Editing a nanobody against a Chloroflexota nucleotidyltransferase domain-containing protein

Target sequence: MNTVAHSMEEGHTADEFAPYIAGLVRRERARRRRMRQRATQALEAARAAADLLRRRYGATRVRLFGSVLHPERFHERSDVDLAVEGLAPQDYLSAWATVNGSGAEFEIDLVDPRDCSPYIWEAVEREGVEI

Starting nanobody, numbered sequentially along the chain: QVQLVETGGGLVQAGGSLRLSCAASGNDFSLLILGWYRQAPGKQRELVAAIDTTGDTAYADSVQGRFTISRDNAKNAVYLQMNSLTPEDTAVYFCNARWRKYLYPNEEGSYWGQGTQVTVSS

Backbone model:
Amino acid sequence: MNTVAHSMEEGHTADEFAPYIAGLVRRERARRRRMRQRATQALEAARAAADLLRRRYGATRVRLFGSVLHPERFHERSDVDLAVEGLAPQDYLSAWATVNGSGAEFEIDLVDPRDCSPYIWEAVEREGVEI
Amino acid sequence: QVQLVETGGGLVQAGGSLRLSCAASGNDFSLLILGWYRQAPGKQRELVAAIDTTGDTAYADSVQGRFTISRDNAKNAVYLQMNSLTPEDTAVYFCNARWRKYLYPNEEGSYWGQGTQVTVSS
Repeated sequence: MNTVAHSMEEGHTADEFAPYIAGLVRRERARRRRMRQRATQALEAARAAADLLRRRYGATRVRLFGSVLHPERFHERSDVDLAVEGLAPQDYLSAWATVNGSGAEFEIDLVDPRDCSPYIWEAVEREGVEI
Repeated sequence: QVQLVETGGGLVQAGGSLRLSCAASGNDFSLLILGWYRQAPGKQRELVAAIDTTGDTAYADSVQGRFTISRDNAKNAVYLQMNSLTPEDTAVYFCNARWRKYLYPNEEGSYWGQGTQVTVSS
């Protein structure tokens, strides 16, 4: 029986967990900071897009919806979803290309109320945030 | 599933032209929105041009009037004609195909090619 090995394992087990737990906490805090920073950047991109859509395309109402409103579901690949009203139907592709042509970090999806499923539009009406 | 392969990239002098092609394999090509994106070293990928299922087109401001996107549903192909090229057009160009996710929420988002290099020398 190796008594020395047994004593060393027991004597250091609790001490050995402290650095591991601290490392997990640091990594989780860093991840949360990155996601908050990305969410802020996403909102800035959404506001810039909304201003452009109103100014250049005559949009009458722009609402943010989707994953950007739900921080627990927002991740590095999340799109920015905008419901846009007041555009001529033929202008949605052009508006989409314009807001996405500047090399922005986020892809911005535009929802045309006349060209989406009723379930998607219900979500916009229920949860959309005017910007 | 849709697989996309780009061809037509290369080295060209400023003021010159290139035509990019993207061959798609898989089903439902005519239901997809098609596009070209580009990414220069150290920069974010940016949309260059898009063409929808009705044939309507749109372009980034930086290429408006110089580039033309087109599609051929019979050949499952999308094209980008690039004229009046400048060194600022140097990038890897990617073909993209995507579902209109707000009409087809059950379909996976989009498909990407591996890219083709375009280099414009001065």

All structures here are computed, so every effect on binding is a prediction rather than a measurement.

Problem 1. What is the expected outcome of changing the starting binder's D to L at position 52 and A to L at position 58?

Solution. Binding is likely much impaired. In CDR2, D52 originally rests against target L93, and A58 against L93 and S94. The variant cannot be placed reliably. Leucine might suit this partly hydrophobic helix chemically, but there may be too little room.

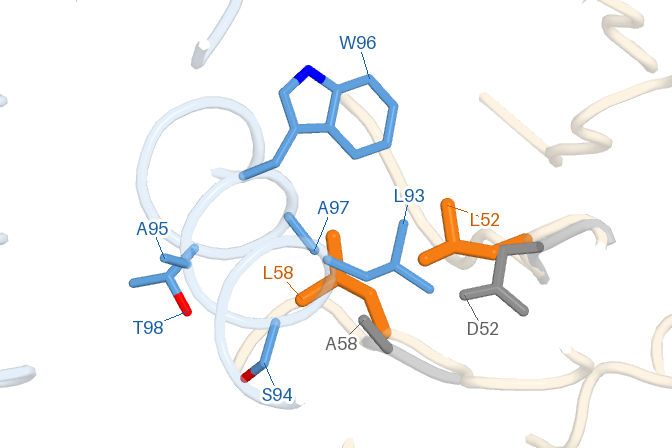
D52L and A58L laid onto the earlier pose near target L93 and S94, with old side chains gray, new ones orange and target residues blue. Here and below, any dashes link polar atoms that lie close in one sampled model; a bond that most other predictions lack is treated as absent in the text.

Problem 2. Up, down or flat: where does predicted binding go with R to L at position 98 and Y to D at position 102?

Solution. Far down, with no dependable pose. In CDR3, R98 forms salt bridges with target E107 and D109. Binder Y102 lies against target F65, D109, V111, C116 and I120, hydrogen bonds to D81 and pairs backbones with S117. Removing a positive charge and adding a negative one probably clashes with this acidic surface.

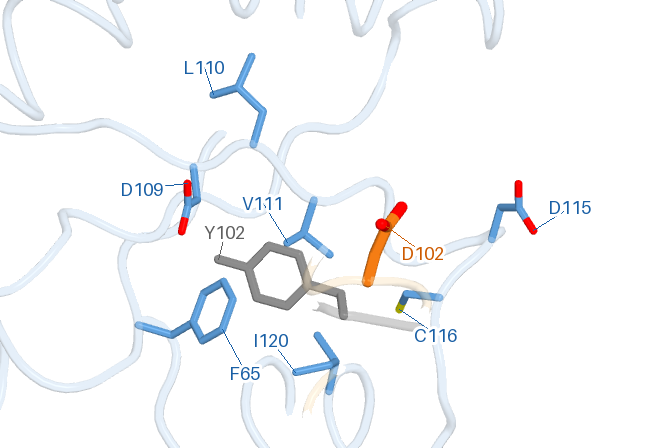
Y102D near target F65, D109 and V111.

Problem 3. Do R to S at position 100 and Y to L at position 102 weaken or strengthen the modelled association?

Solution. They weaken it, and the pose becomes uncertain. Serine cannot reproduce binder R100's salt bridge with target D115, while leucine lacks tyrosine's ring and hydroxyl. The two effects cannot be separated here.

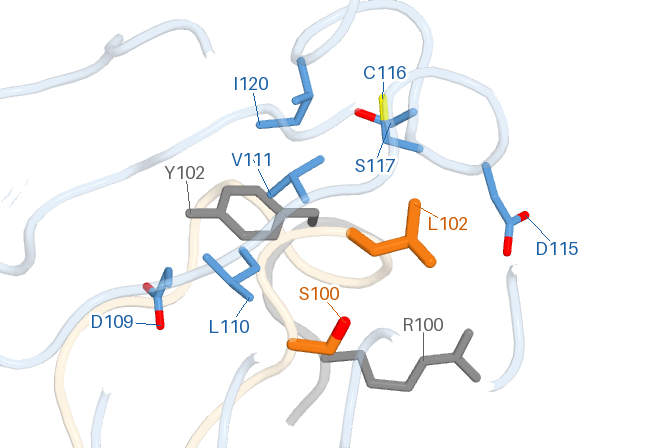
R100S and Y102L near target V111, D115 and I120.

Problem 4. With R to K at position 98 and L to K at position 103, is the predicted binder stronger or weaker?

Solution. Stronger, and it becomes the running best. Binder K98 keeps the salt bridge to target E107, gives up D109 and leans on W96. Binder L103 touched target D115 and C116; K103 forms a salt bridge with D115. Elsewhere, binder D56 meets target Q90, while binder D61 loses its bridge to target R56. The added charge pairing plausibly helps, though neither edit is tested alone.

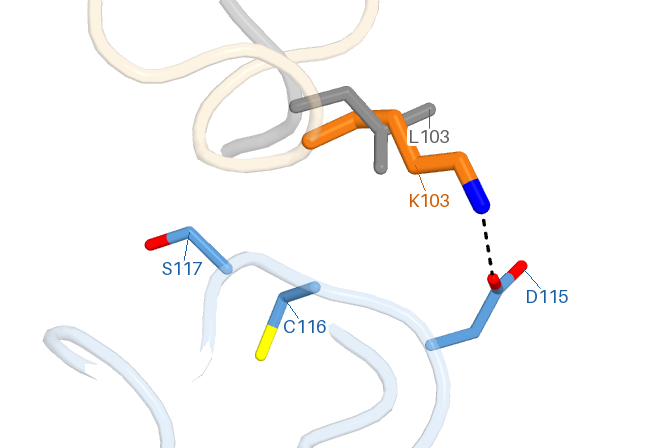
L103K beside target D115, C116 and S117.

Problem 5. Are K to N at position 98 and Y to R at position 102 likely to make the binder stickier?

Solution. No, likely less sticky. Binder N98 holds target E107 with only a hydrogen bond. R102 bridges to target D81 and D109 but loses F65, V111 and the S117 backbone bond. The pose shifts, and binder K101 loses its bridges to target D79 and D81. The arginine may compete with its neighbor for these acids.

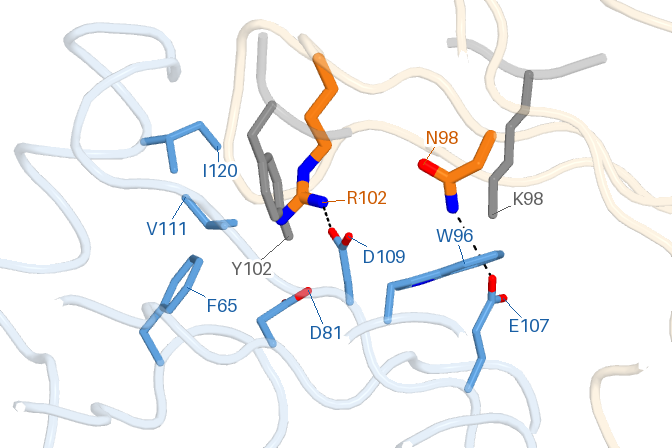
K98N and Y102R near target D81, E107 and D109.

Problem 6. Do K to N at position 101 and Y to V at position 102 compromise predicted recognition?

Solution. Yes, severely, and no convincing pose emerges. In the running best, K101 pairs with target D79, D81 and D109. Neutral asparagine cannot balance that cluster, and valine is probably too short to replace the ring.

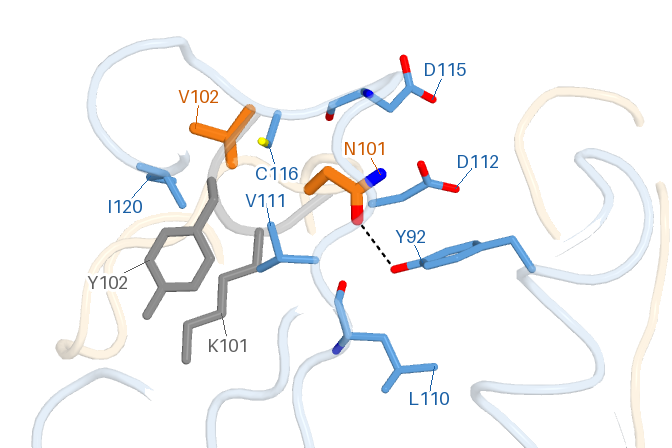
K101N and Y102V near target V111, D115 and I120.

Problem 7. What outcome is expected from Y to F at position 102 and P to V at position 105?

Solution. Binding is likely impaired. Binder F102 retains the ring contacts and backbone pairing but cannot hydrogen bond to target D81. Neither residue at binder position 105 touches the target consistently. The missing hydroxyl may be responsible, or losing proline may loosen CDR3.

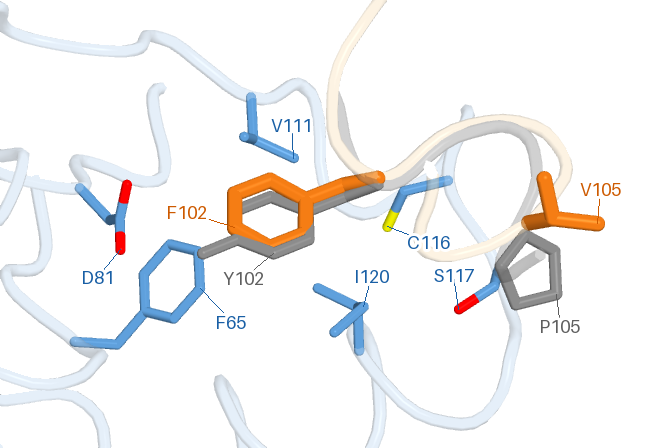
Y102F and P105V near target F65, D81 and S117.

Problem 8. Up, down or flat: how does predicted binding respond to D to Y at position 52 and A to Y at position 58?

Solution. Sharply down. Both original side chains sit against target L93, and with tyrosines the complex has no reliable arrangement. As in step 1, crowding against the helix is a reasonable inference.

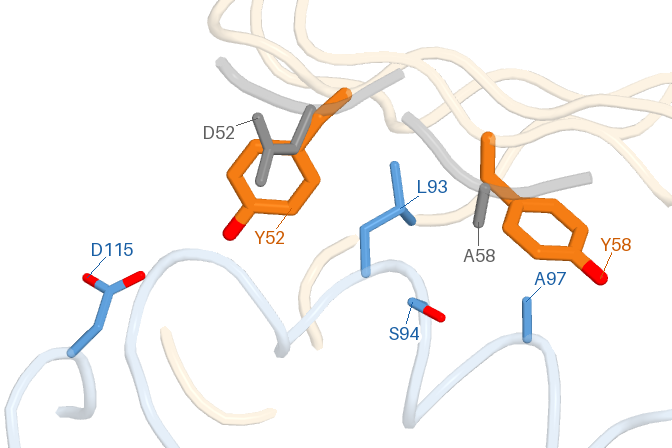
D52Y and A58Y near target L93, S94 and A97.

Problem 9. Do I to L at position 33 and A to N at position 50 weaken or strengthen the predicted association?

Solution. They weaken it greatly. In CDR1, I33 only grazes target L93, whereas L33 meets W96. In CDR2, N50 touches target L93 as alanine did, but puts a polar amide against a hydrocarbon side chain. That mismatch may contribute to a shifted pose, in which binder D56 leaves target Q90.

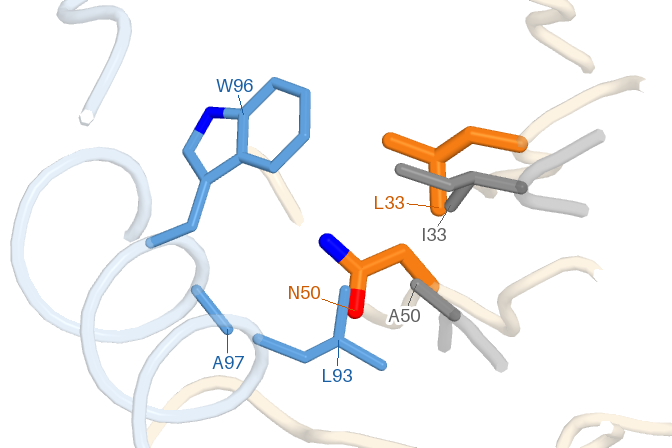
I33L and A50N near target L93, W96 and A97.

Problem 10. Do D to I at position 52 and D to E at position 56 give a stronger or weaker predicted binder?

Solution. A much weaker one. Binder I52 still touches target L93. The longer E56 leaves target Q90 for L93 and hydrogen bonds to its backbone, while binder R100 gains contact with target Y92. These contacts do not explain so large a drop.

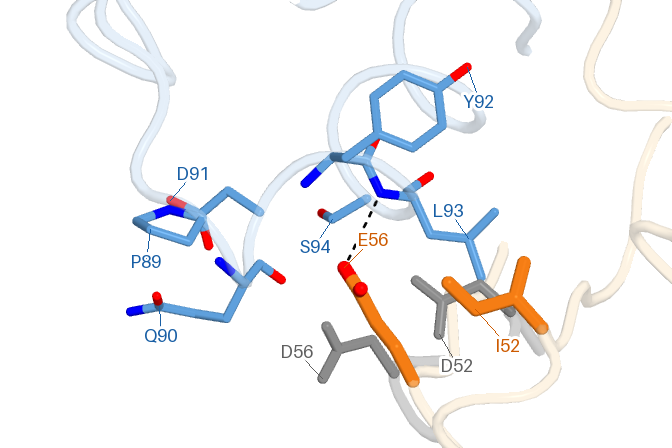
D52I and D56E near target Q90, Y92 and L93.

Problem 11. Is the binder likely to be stickier with D to S at position 52 and Y to K at position 102?

Solution. No, likely less so. Binder S52 scarcely reaches target L93. K102 trades the ring contacts and backbone bond for salt bridges with target D79, D81 and D109. The pose moves, separating binder K101 from target D79 and binder K98 from target E107. As in step 5, charge seems a poor substitute for the ring.

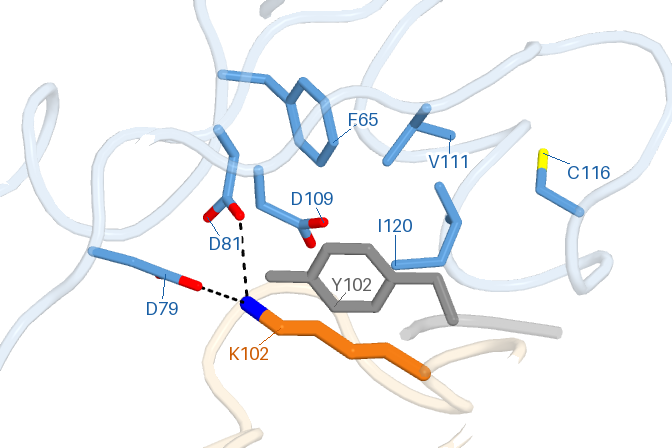
Y102K near target D79, D81 and D109.

Problem 12. Is modelled recognition compromised by D to S at position 56 and P to T at position 105?

Solution. Yes, it is. Binder S56 gives up target Q90 and only brushes L93, while T105, like proline, has no lasting contact. Either the lost contact or a more flexible CDR3 could account for the decline.

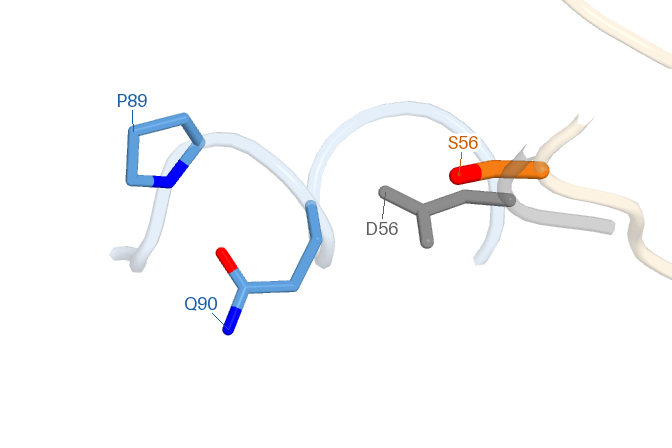
D56S near target P89 and Q90.

Problem 13. Relative to the running best, what is expected of A to V at position 50 and D to W at position 56?

Solution. Binding is likely impaired. Binder V50 keeps target L93 and adds W96, and binder W56 still meets target Q90. The contacts offer no clear reason, but they show that touching more of the target need not help.

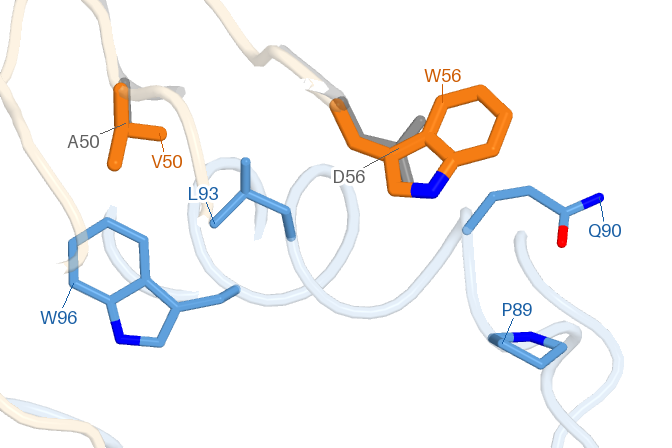
A50V and D56W near target Q90, L93 and W96.

Problem 14. Up, down or flat: what happens to predicted binding with D to G at position 56 and K to S at position 103?

Solution. Far down, without a trustworthy pose. Glycine removes the side chain that met target Q90, and serine removes the charge paired with target D115. Losing support in both CDR2 and CDR3 may be too costly.

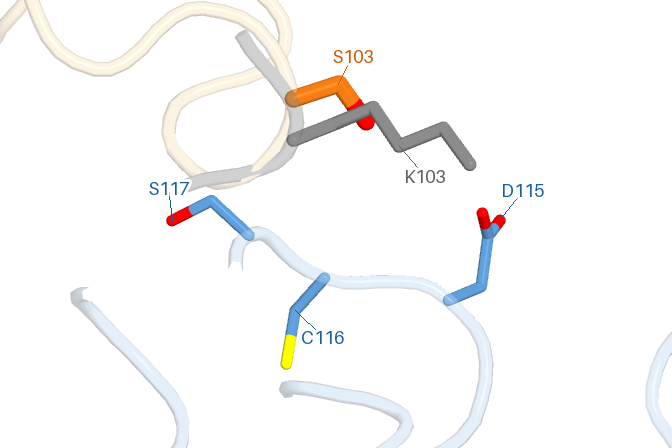
K103S beside target D115, C116 and S117.

Problem 15. Do Y to W at position 102 and K to Y at position 103 weaken or strengthen the computed association?

Solution. They weaken it. Binder W102 preserves the ring contacts and backbone pairing, but its hydrogen bond goes to target D109 instead of D81. Binder Y103 rests on target C116, giving up the D115 salt bridge. Either difference could matter.

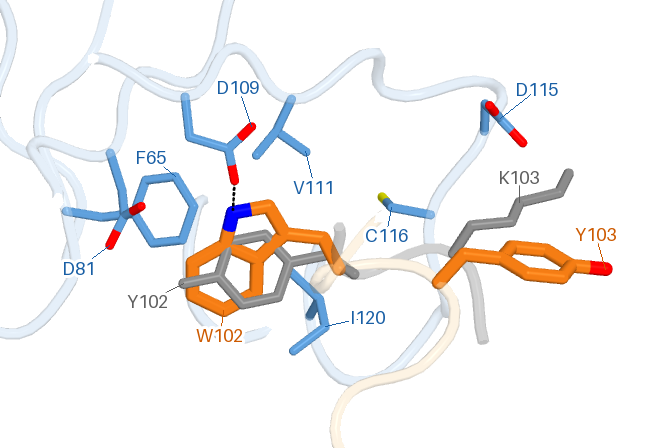
Y102W and K103Y near target D81, D109, D115 and C116.

Problem 16. Is the predicted binder stronger or weaker with T to S at position 54 and D to N at position 56?

Solution. Stronger, so both edits carry forward. Binder position 54 has no steady contact either way, and N56 meets target Q90 as aspartate did. Binder K98 even loses target W96 and E107, so the contacts do not explain the gain. Shedding a negative charge while keeping the side chain's shape may suit this acidic target.

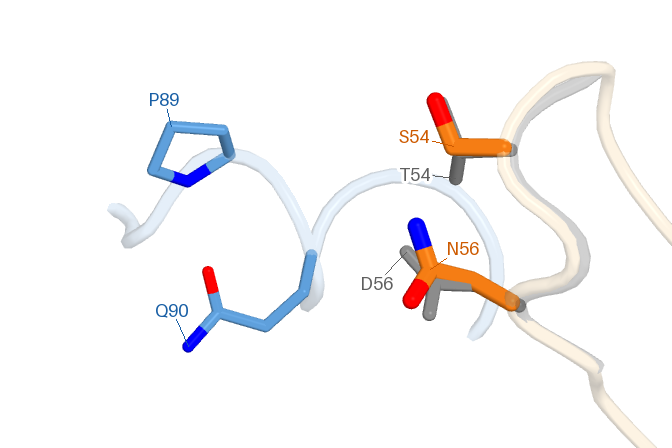
T54S and D56N near target P89 and Q90.

Problem 17. Are R to N at position 100 and Y to H at position 102 likely to make the binder stickier?

Solution. Yes, likely stickier, making this the running best. Binder N100 only skims target D115, so the arginine's salt bridge appears dispensable here. H102 loses target D109 and I120 but keeps F65, V111, the D81 hydrogen bond and the S117 backbone pairing. Binder K98 regains target E107. Histidine, like tyrosine, offers a ring with a hydrogen bond donor, although the gain belongs to the pair of edits.

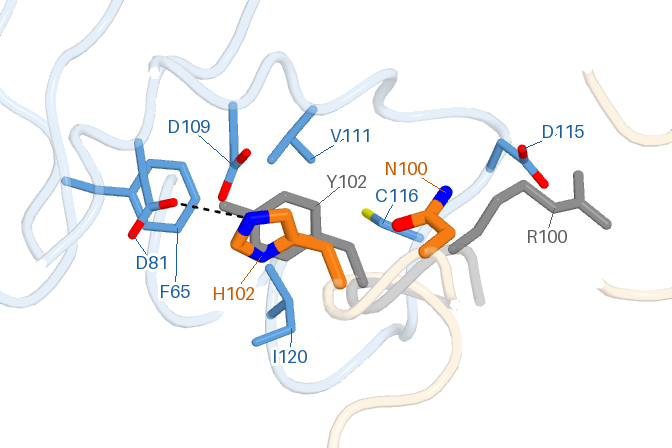
R100N and Y102H near target F65, D81, V111 and D115.

Problem 18. Do I to M at position 33 and N to Y at position 100 compromise predicted recognition?

Solution. Yes, and the running best stands. Binder M33 settles more fully against target L93, and binder H102 reaches target I120, while Y100 makes no consistent contact. The contacts leave the decline unexplained.

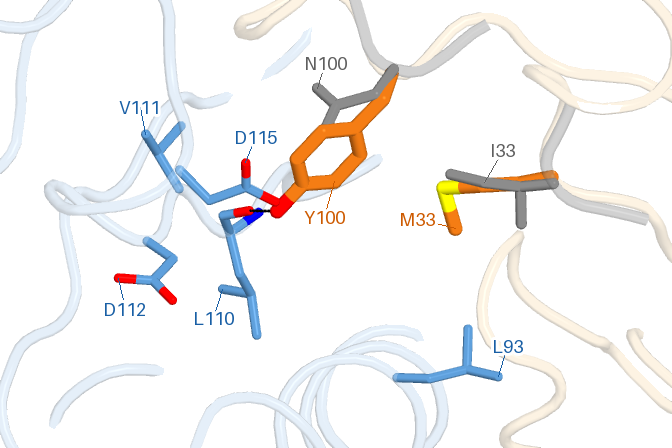
I33M and N100Y near target L93 and D115.

The best design overall comes from step 17 and includes the edits of steps 4 and 16. It has a confidently modelled interface and is predicted to bind far better than the starting nanobody.

Final sequence: QVQLVETGGGLVQAGGSLRLSCAASGNDFSLLILGWYRQAPGKQRELVAAIDTSGNTAYADSVQGRFTISRDNAKNAVYLQMNSLTPEDTAVYFCNAKWNKHKYPNEEGSYWGQGTQVTVSS

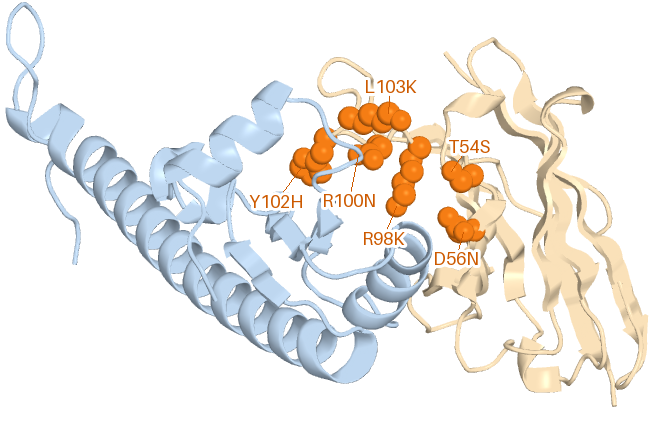
The final complex, with the target pale blue, the binder pale orange and side chains that differ from the start as orange spheres.

For this target, the predictions favor a CDR3 with lysines facing the acids: binder K98 at target E107, K101 at D79, D81 and D109, and K103 at D115. At binder position 102 they favor histidine or tyrosine, a ring that lies against target F65 and V111 and hydrogen bonds to D81 while the backbone pairs with S117. Binder position 100 can be neutral, and P105, which ends up against target S117, is worth keeping.

Along the target's helix, they favor binder L47 from the framework against W96 and A97, compact A50, D52 and A58 around L93, and N56 beside Q90. They disfavor enlarging these CDR2 residues, removing the charge at binder positions 98, 101 or 103, and putting aliphatic or charged side chains at 102. Because every step pairs its edits, each single-position preference remains an inference.